# Shaping a minibinder interface against the NUDIX enzyme YjhB

The target is YjhB, an ADP-ribose pyrophosphatase of the NUDIX family from Chloroflexota.

Target sequence: MIRHFTVSAFVSTTEATLLHWHAKNQMWLPPGGHVEANEDTIQAAHREVLEETGLTVAILPTAPPFDYAEPPQLPAPVTIMVEDIAEHPVDGRHQHIDSIYFTRPQPPEQPIQEGWAWVSAEALRANTPLSASEGAPAVEIAEDVRVLGLASIERAAEPR

The starting design is a minibinder of 63 residues: KKKKMKVISVKVPDIIVTVQAFIEGGKFKAYASGYSPYDEEKAEKLAEEVKEKALEEFKKENQ

The site on the target includes a helix carrying I42, Q43, H46, R47 and L50, followed by G54 and a strand containing T56. Surrounding loops supply the acidic E36 and E39, the nonpolar P72 and L74, and a proline-rich stretch around P111. The binder faces this surface with three strands and their adjoining loops.

All structures and binding outcomes here are computational estimates, and none has been measured. Each candidate carries one binder mutation and is compared with the baseline, the best design so far. A mutation is carried forward only when its candidate becomes the new baseline.

## The binder's loops

The first candidate carries Y38E, which is predicted to be very damaging. In the baseline, Y38 sits in the loop after the third strand and rests against target P72. Aromatic faces pair well with proline rings, whereas glutamate offers a charge and much less nonpolar surface. The mutant cannot be placed reliably on the target, so the loss of this pairing is an inferred cause.

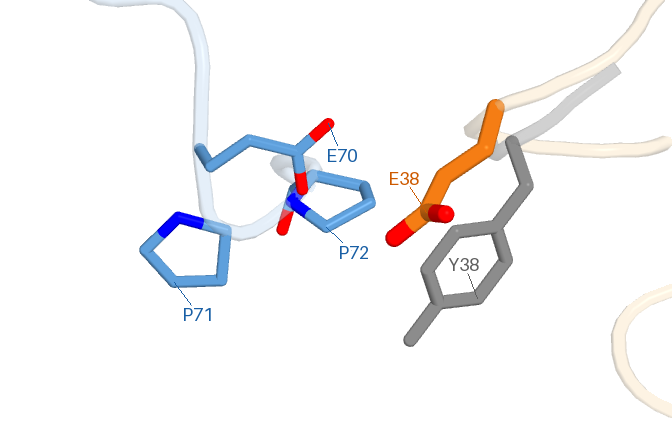
Y38E laid onto the baseline pose near target E70, P71 and P72, with the old side chain gray, the new one orange and target residues blue. Each close-up shows one of several predicted models, with close polar atoms joined by dashes; a bond that most other predictions lack is treated as absent in the text.

P13Y, in the loop between the first two strands, gives a large predicted loss. Binder P13 has no consistent contact with the target, and the tyrosine variant has no dependable binding mode. The contacts do not explain this, although a bulky ring may be hard to accommodate in the turn.

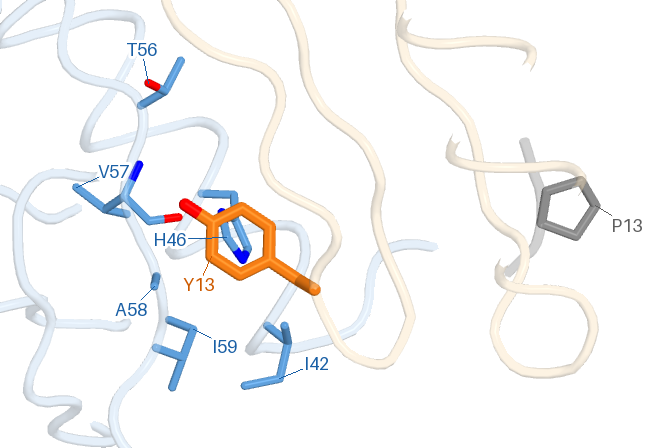
P13Y on the baseline pose, with target residues including I42, H46, T56 and V57.

Next door, D14S is also expected to hurt badly. Binder D14 only grazes target Q43, yet with serine the complex becomes uncertain. So faint a contact hardly accounts for the outcome. Aspartate often stabilizes turns, and it may help shape this one.

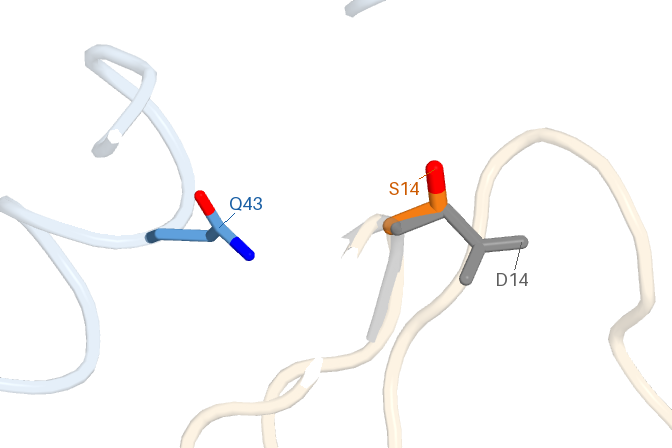
D14S on the baseline pose, beside target Q43.

## The strands facing target G54 and T56

With Q20N, in the second strand, predicted affinity is far lower. Binder Q20 lies against target G54 and P111, hydrogen bonds to the backbone of both, and also bonds to target Q110. Asparagine keeps the amide but is one methylene shorter, and no convincing complex emerges. The amide probably needs the full reach of glutamine to meet these partners.

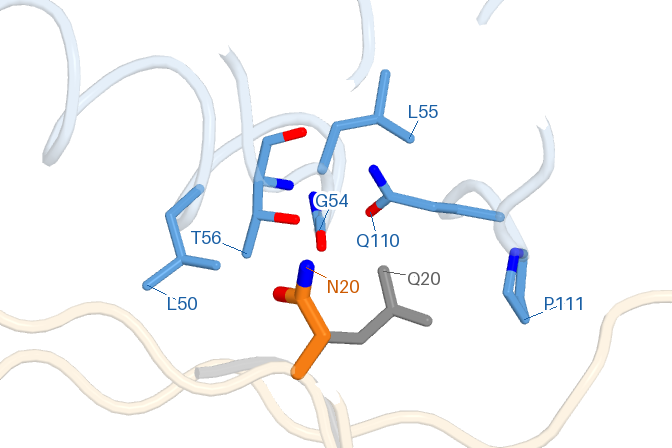
Q20N on the baseline pose, among target G54, T56, Q110 and P111.

The candidate with S33I, in the third strand, is predicted to bind far better and becomes the baseline. Serine touches target T56, while isoleucine keeps that contact and extends to target Q106. Its larger, branched hydrocarbon plausibly covers the threonine methyl group and the glutamine's methylenes more fully.

The interface also shifts elsewhere. Binder I16 gains contact with target R47, and binder Y35 with target L74. Meanwhile binder I15 loses its backbone hydrogen bond to target Q43, and binder P37 parts from target P72. Some of the predicted gain may therefore come from how the whole sheet settles.

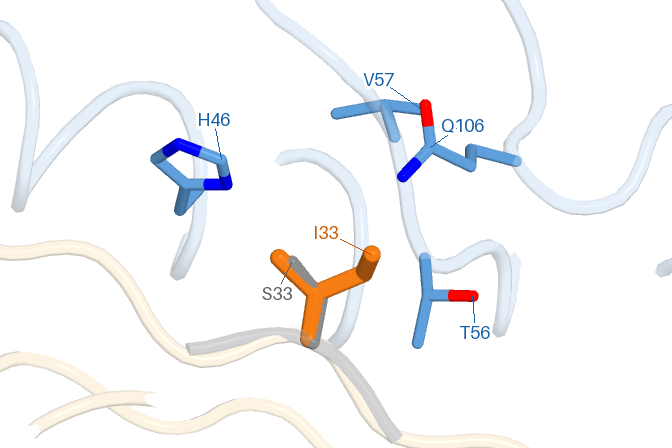
S33I with target H46, T56, V57 and Q106.

On this new baseline, Y31M is predicted to be severely damaging. Binder Y31, on the same strand, lies against target P107 and Q110. Methionine retains P107 but gives up Q110, and binder Q20 loses its packing against target G54. A flexible chain seems a poor substitute for a broad ring that spans this target loop and may also support Q20.

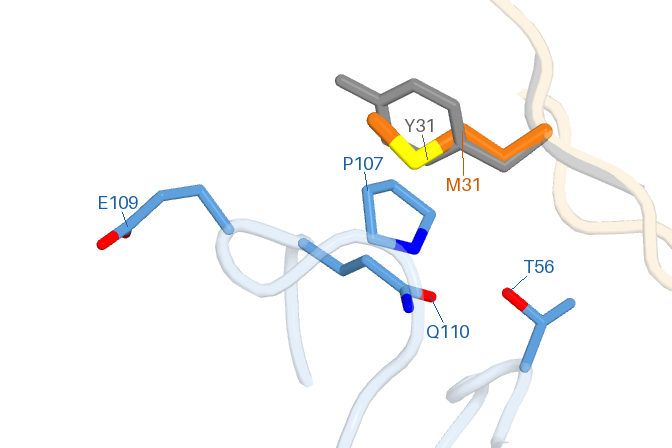
Y31M with target T56, P107, E109 and Q110.

I33N brings a predicted loss, so isoleucine stays. Asparagine still meets target T56 but no longer reaches Q106, the same pattern as serine. Both polar residues fare worse than isoleucine, which suggests that this spot rewards nonpolar bulk even though its target partners have polar side chains.

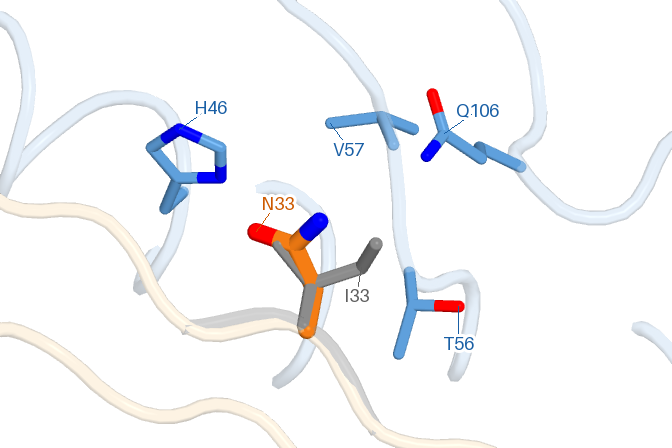
I33N with target H46, T56, V57 and Q106.

## The binder's helix and loops

E44K, in the binder's first helix, is predicted to be tolerated, with essentially no change. Neither glutamate nor lysine makes lasting contact with the target here, which probably explains why even a charge reversal matters so little. The baseline keeps E44.

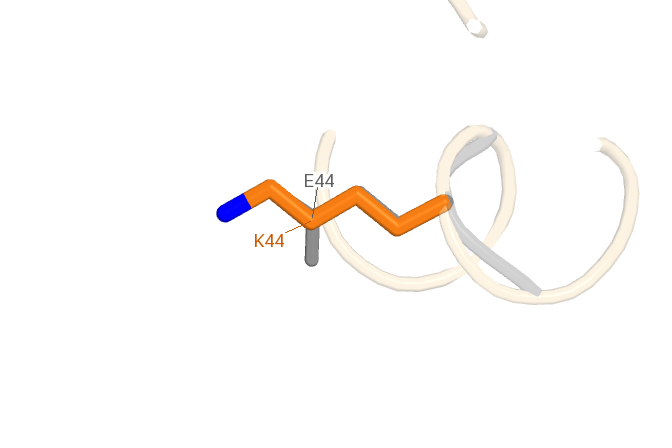
E44K, with no target residue near enough to be drawn.

P13D yields a large predicted gain and joins S33I in the baseline. Proline in the preceding baseline just brushes target Q43, and aspartate does the same, so direct contacts leave the result unexplained. Aspartate may suit the turn better than rigid proline or bulky tyrosine, or its charge may act at a distance. A position that responds badly to one substitution can still respond well to another.

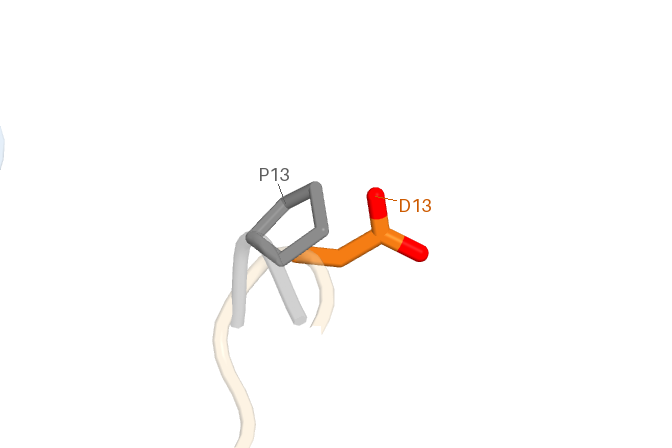
P13D, with no target residue close enough to appear.

Predicted affinity falls sharply with Y38V. The contact between the binder's tyrosine and target P72 gives way to a complex with no well-defined arrangement. Valine is nonpolar, so the earlier result with glutamate is unlikely to reflect charge alone. Both outcomes fit a need for the reach and flat face of the ring.

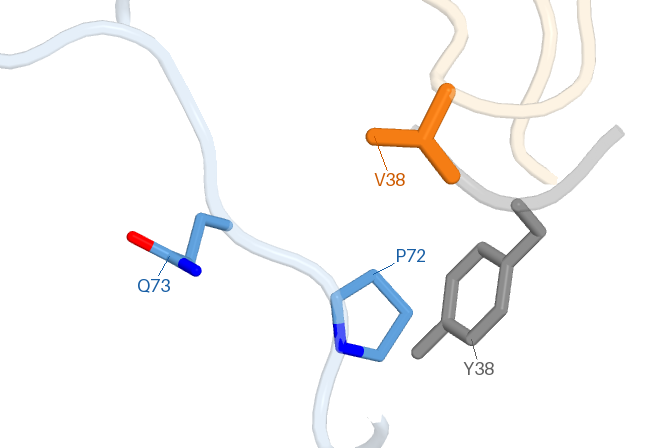
Y38V on the baseline pose, near target P72 and Q73.

## The second strand around target P111

The next candidate, F22L, is predicted to bind much worse. Binder F22 leans on target P111, another pairing of an aromatic ring with proline. With leucine, the binder finds no reliable position. Leucine preserves hydrophobic character, so the shape of the ring appears to matter.

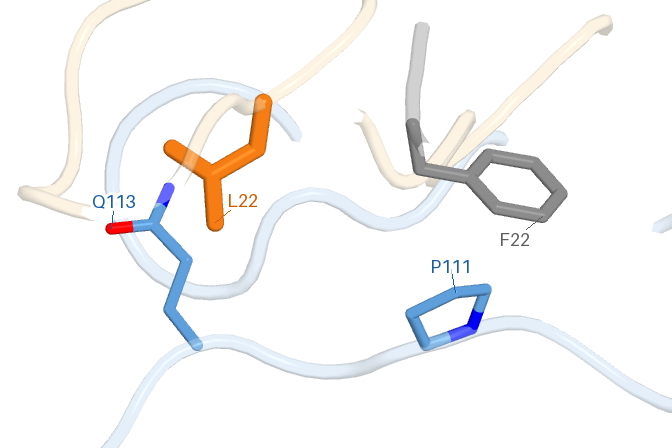
F22L on the baseline pose, with target P111 and Q113.

Q20M produces a large predicted loss. Methionine roughly matches glutamine in length, but it cannot reproduce the amide's hydrogen bonds to target Q110 and the backbone of G54 and P111. The binding mode becomes uncertain. Taken with Q20N, this suggests that the position needs both reach and hydrogen bonding.

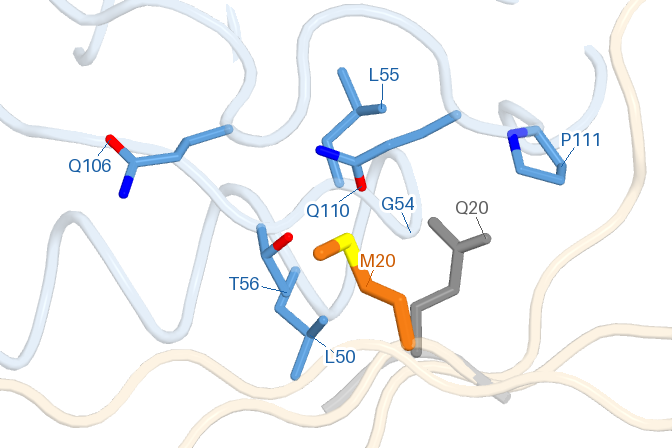
Q20M on the baseline pose, among target L50, G54, Q110 and P111.

F22V is expected to hurt greatly. Valine is shorter than leucine and has even less surface to offer target P111 in place of the phenyl ring, and again the modelled complex is unreliable. Valine generally favors strands, but that evidently does not make up for the missing ring.

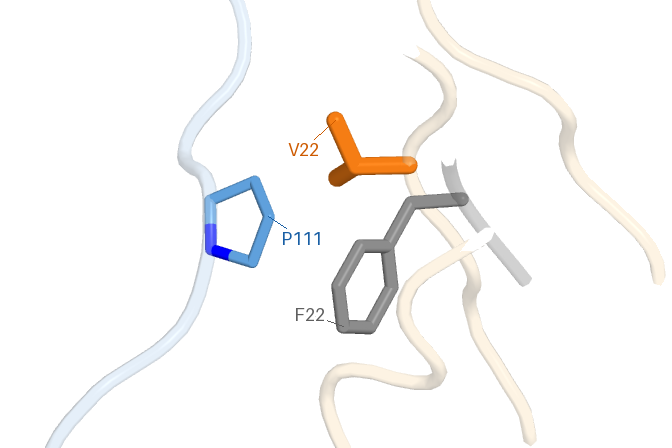
F22V on the baseline pose, beside target P111.

For F22R, too, predicted affinity is much lower. Arginine does maintain contact with target P111, but binder Q20 no longer packs against target G54, and binder Y35 loses target L74. Merely touching the proline seems insufficient. The leucine, valine and arginine results together suggest that phenylalanine fits it in a way that helps seat the rest of the sheet.

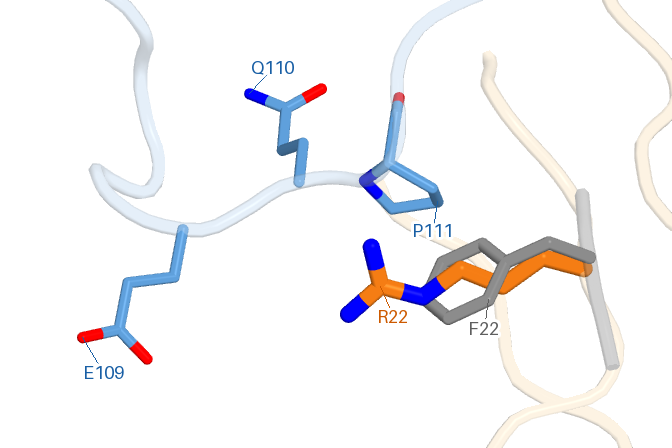
F22R with target E109, Q110 and P111.

Q20K is predicted to be highly damaging. Where glutamine links target G54, Q110 and P111, the lysine variant has no trustworthy placement. Lysine can donate hydrogen bonds but cannot accept them, and its charge is costly to shield from water. Like asparagine and methionine, it probably falls short because it cannot put a neutral amide at the required distance.

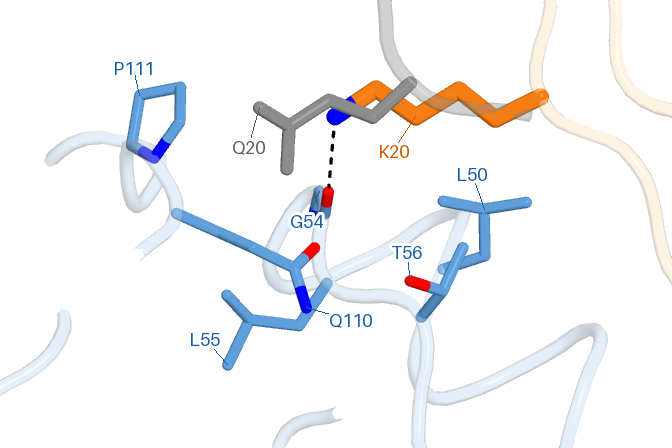
Q20K among target L50, G54, T56, Q110 and P111.

## The sheet along the target helix and neighboring loop

A large predicted loss follows from V19Y, in the second strand. Binder V19 makes only glancing contact with target L50 and T56, and the tyrosine variant cannot be positioned with confidence. Side chains alternate sides along a strand, so V19 likely points away from the face bearing binder T18 and Q20. A big ring there might disturb the binder's own packing, though the contacts do not establish this.

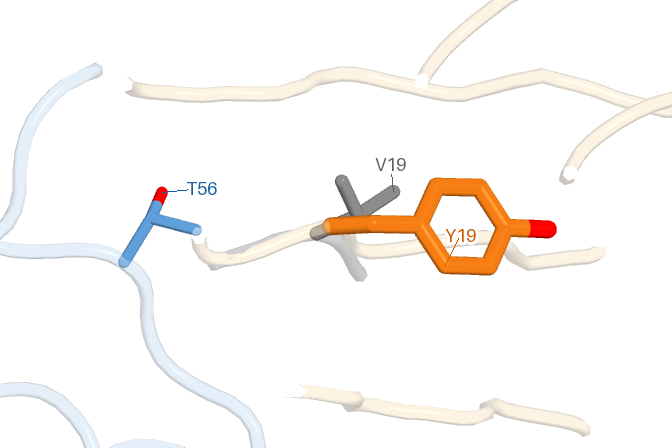
V19Y on the baseline pose, near target T56.

The I16F candidate is predicted to bind far worse. Binder I16, earlier in the same strand, nestles against Q43, H46 and R47 on the target helix, whereas phenylalanine leaves the complex poorly defined. The space along this helix probably suits a compact branched side chain better than a long, rigid ring. Added hydrophobic bulk is useful only where there is room for it.

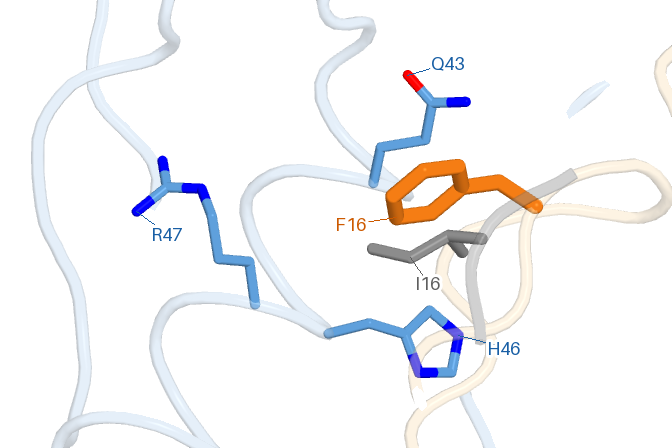
I16F on the baseline pose, with target Q43, H46 and R47.

M5W, in the first strand, is expected to hurt. Binder M5 lies along target P111, I112 and Q113. Tryptophan keeps only Q113, and nearby binder V7 loses contact with target G54. Flexible methionine can presumably follow the contour of this loop, while the stiff indole may hold the strand away from it.

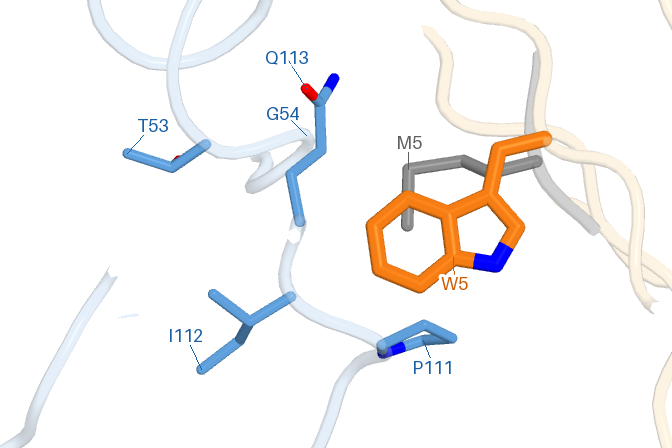
M5W with target G54, P111, I112 and Q113.

## The whole interface

The best design overall combines P13D and S33I, and it is predicted to bind far better than the starting design, with a confidently modelled interface.

Final sequence: KKKKMKVISVKVDDIIVTVQAFIEGGKFKAYAIGYSPYDEEKAEKLAEEVKEKALEEFKKENQ

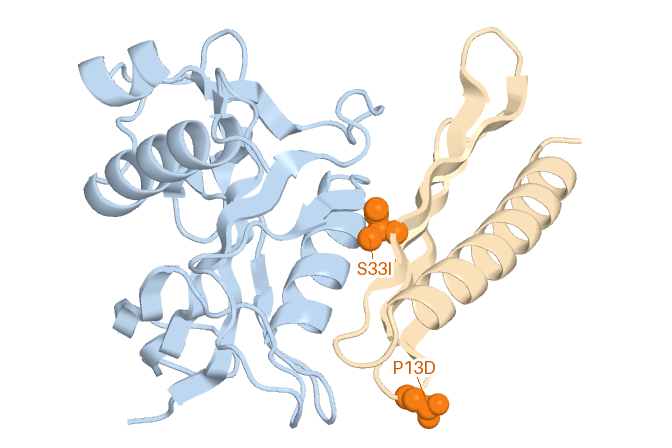
The final complex, with the target pale blue, the binder pale orange and the side chains from P13D and S33I shown as orange spheres.

The predictions favor a binder sheet with glutamine at position 20, where it hydrogen bonds to target Q110 and the backbone of G54 and P111. They also favor aromatic rings against the target's prolines: binder F22 on P111, Y31 on P107 and Y38 on P72. Aliphatic side chains suit the other packing positions tested, with binder I33 across target T56 and Q106, I16 against the helix, and flexible M5 along target P111 to Q113. In the binder's turn, aspartate is preferred at both 13 and 14, for reasons the contacts do not reveal.

The modelled interface also includes salt bridges from binder K11 to target E36 and E39, although the like charge of target R47 is close by. Binder V7 and T18 cover target L50, and binder Y35 and P37 meet target L74. These positions are not varied, so their preferences remain open.

The predictions argue against shortening or replacing the amide side chain at binder position 20, removing the rings at 22, 31 and 38, placing a small polar residue at 33, or introducing bulky aromatics at 5, 13, 16 and 19.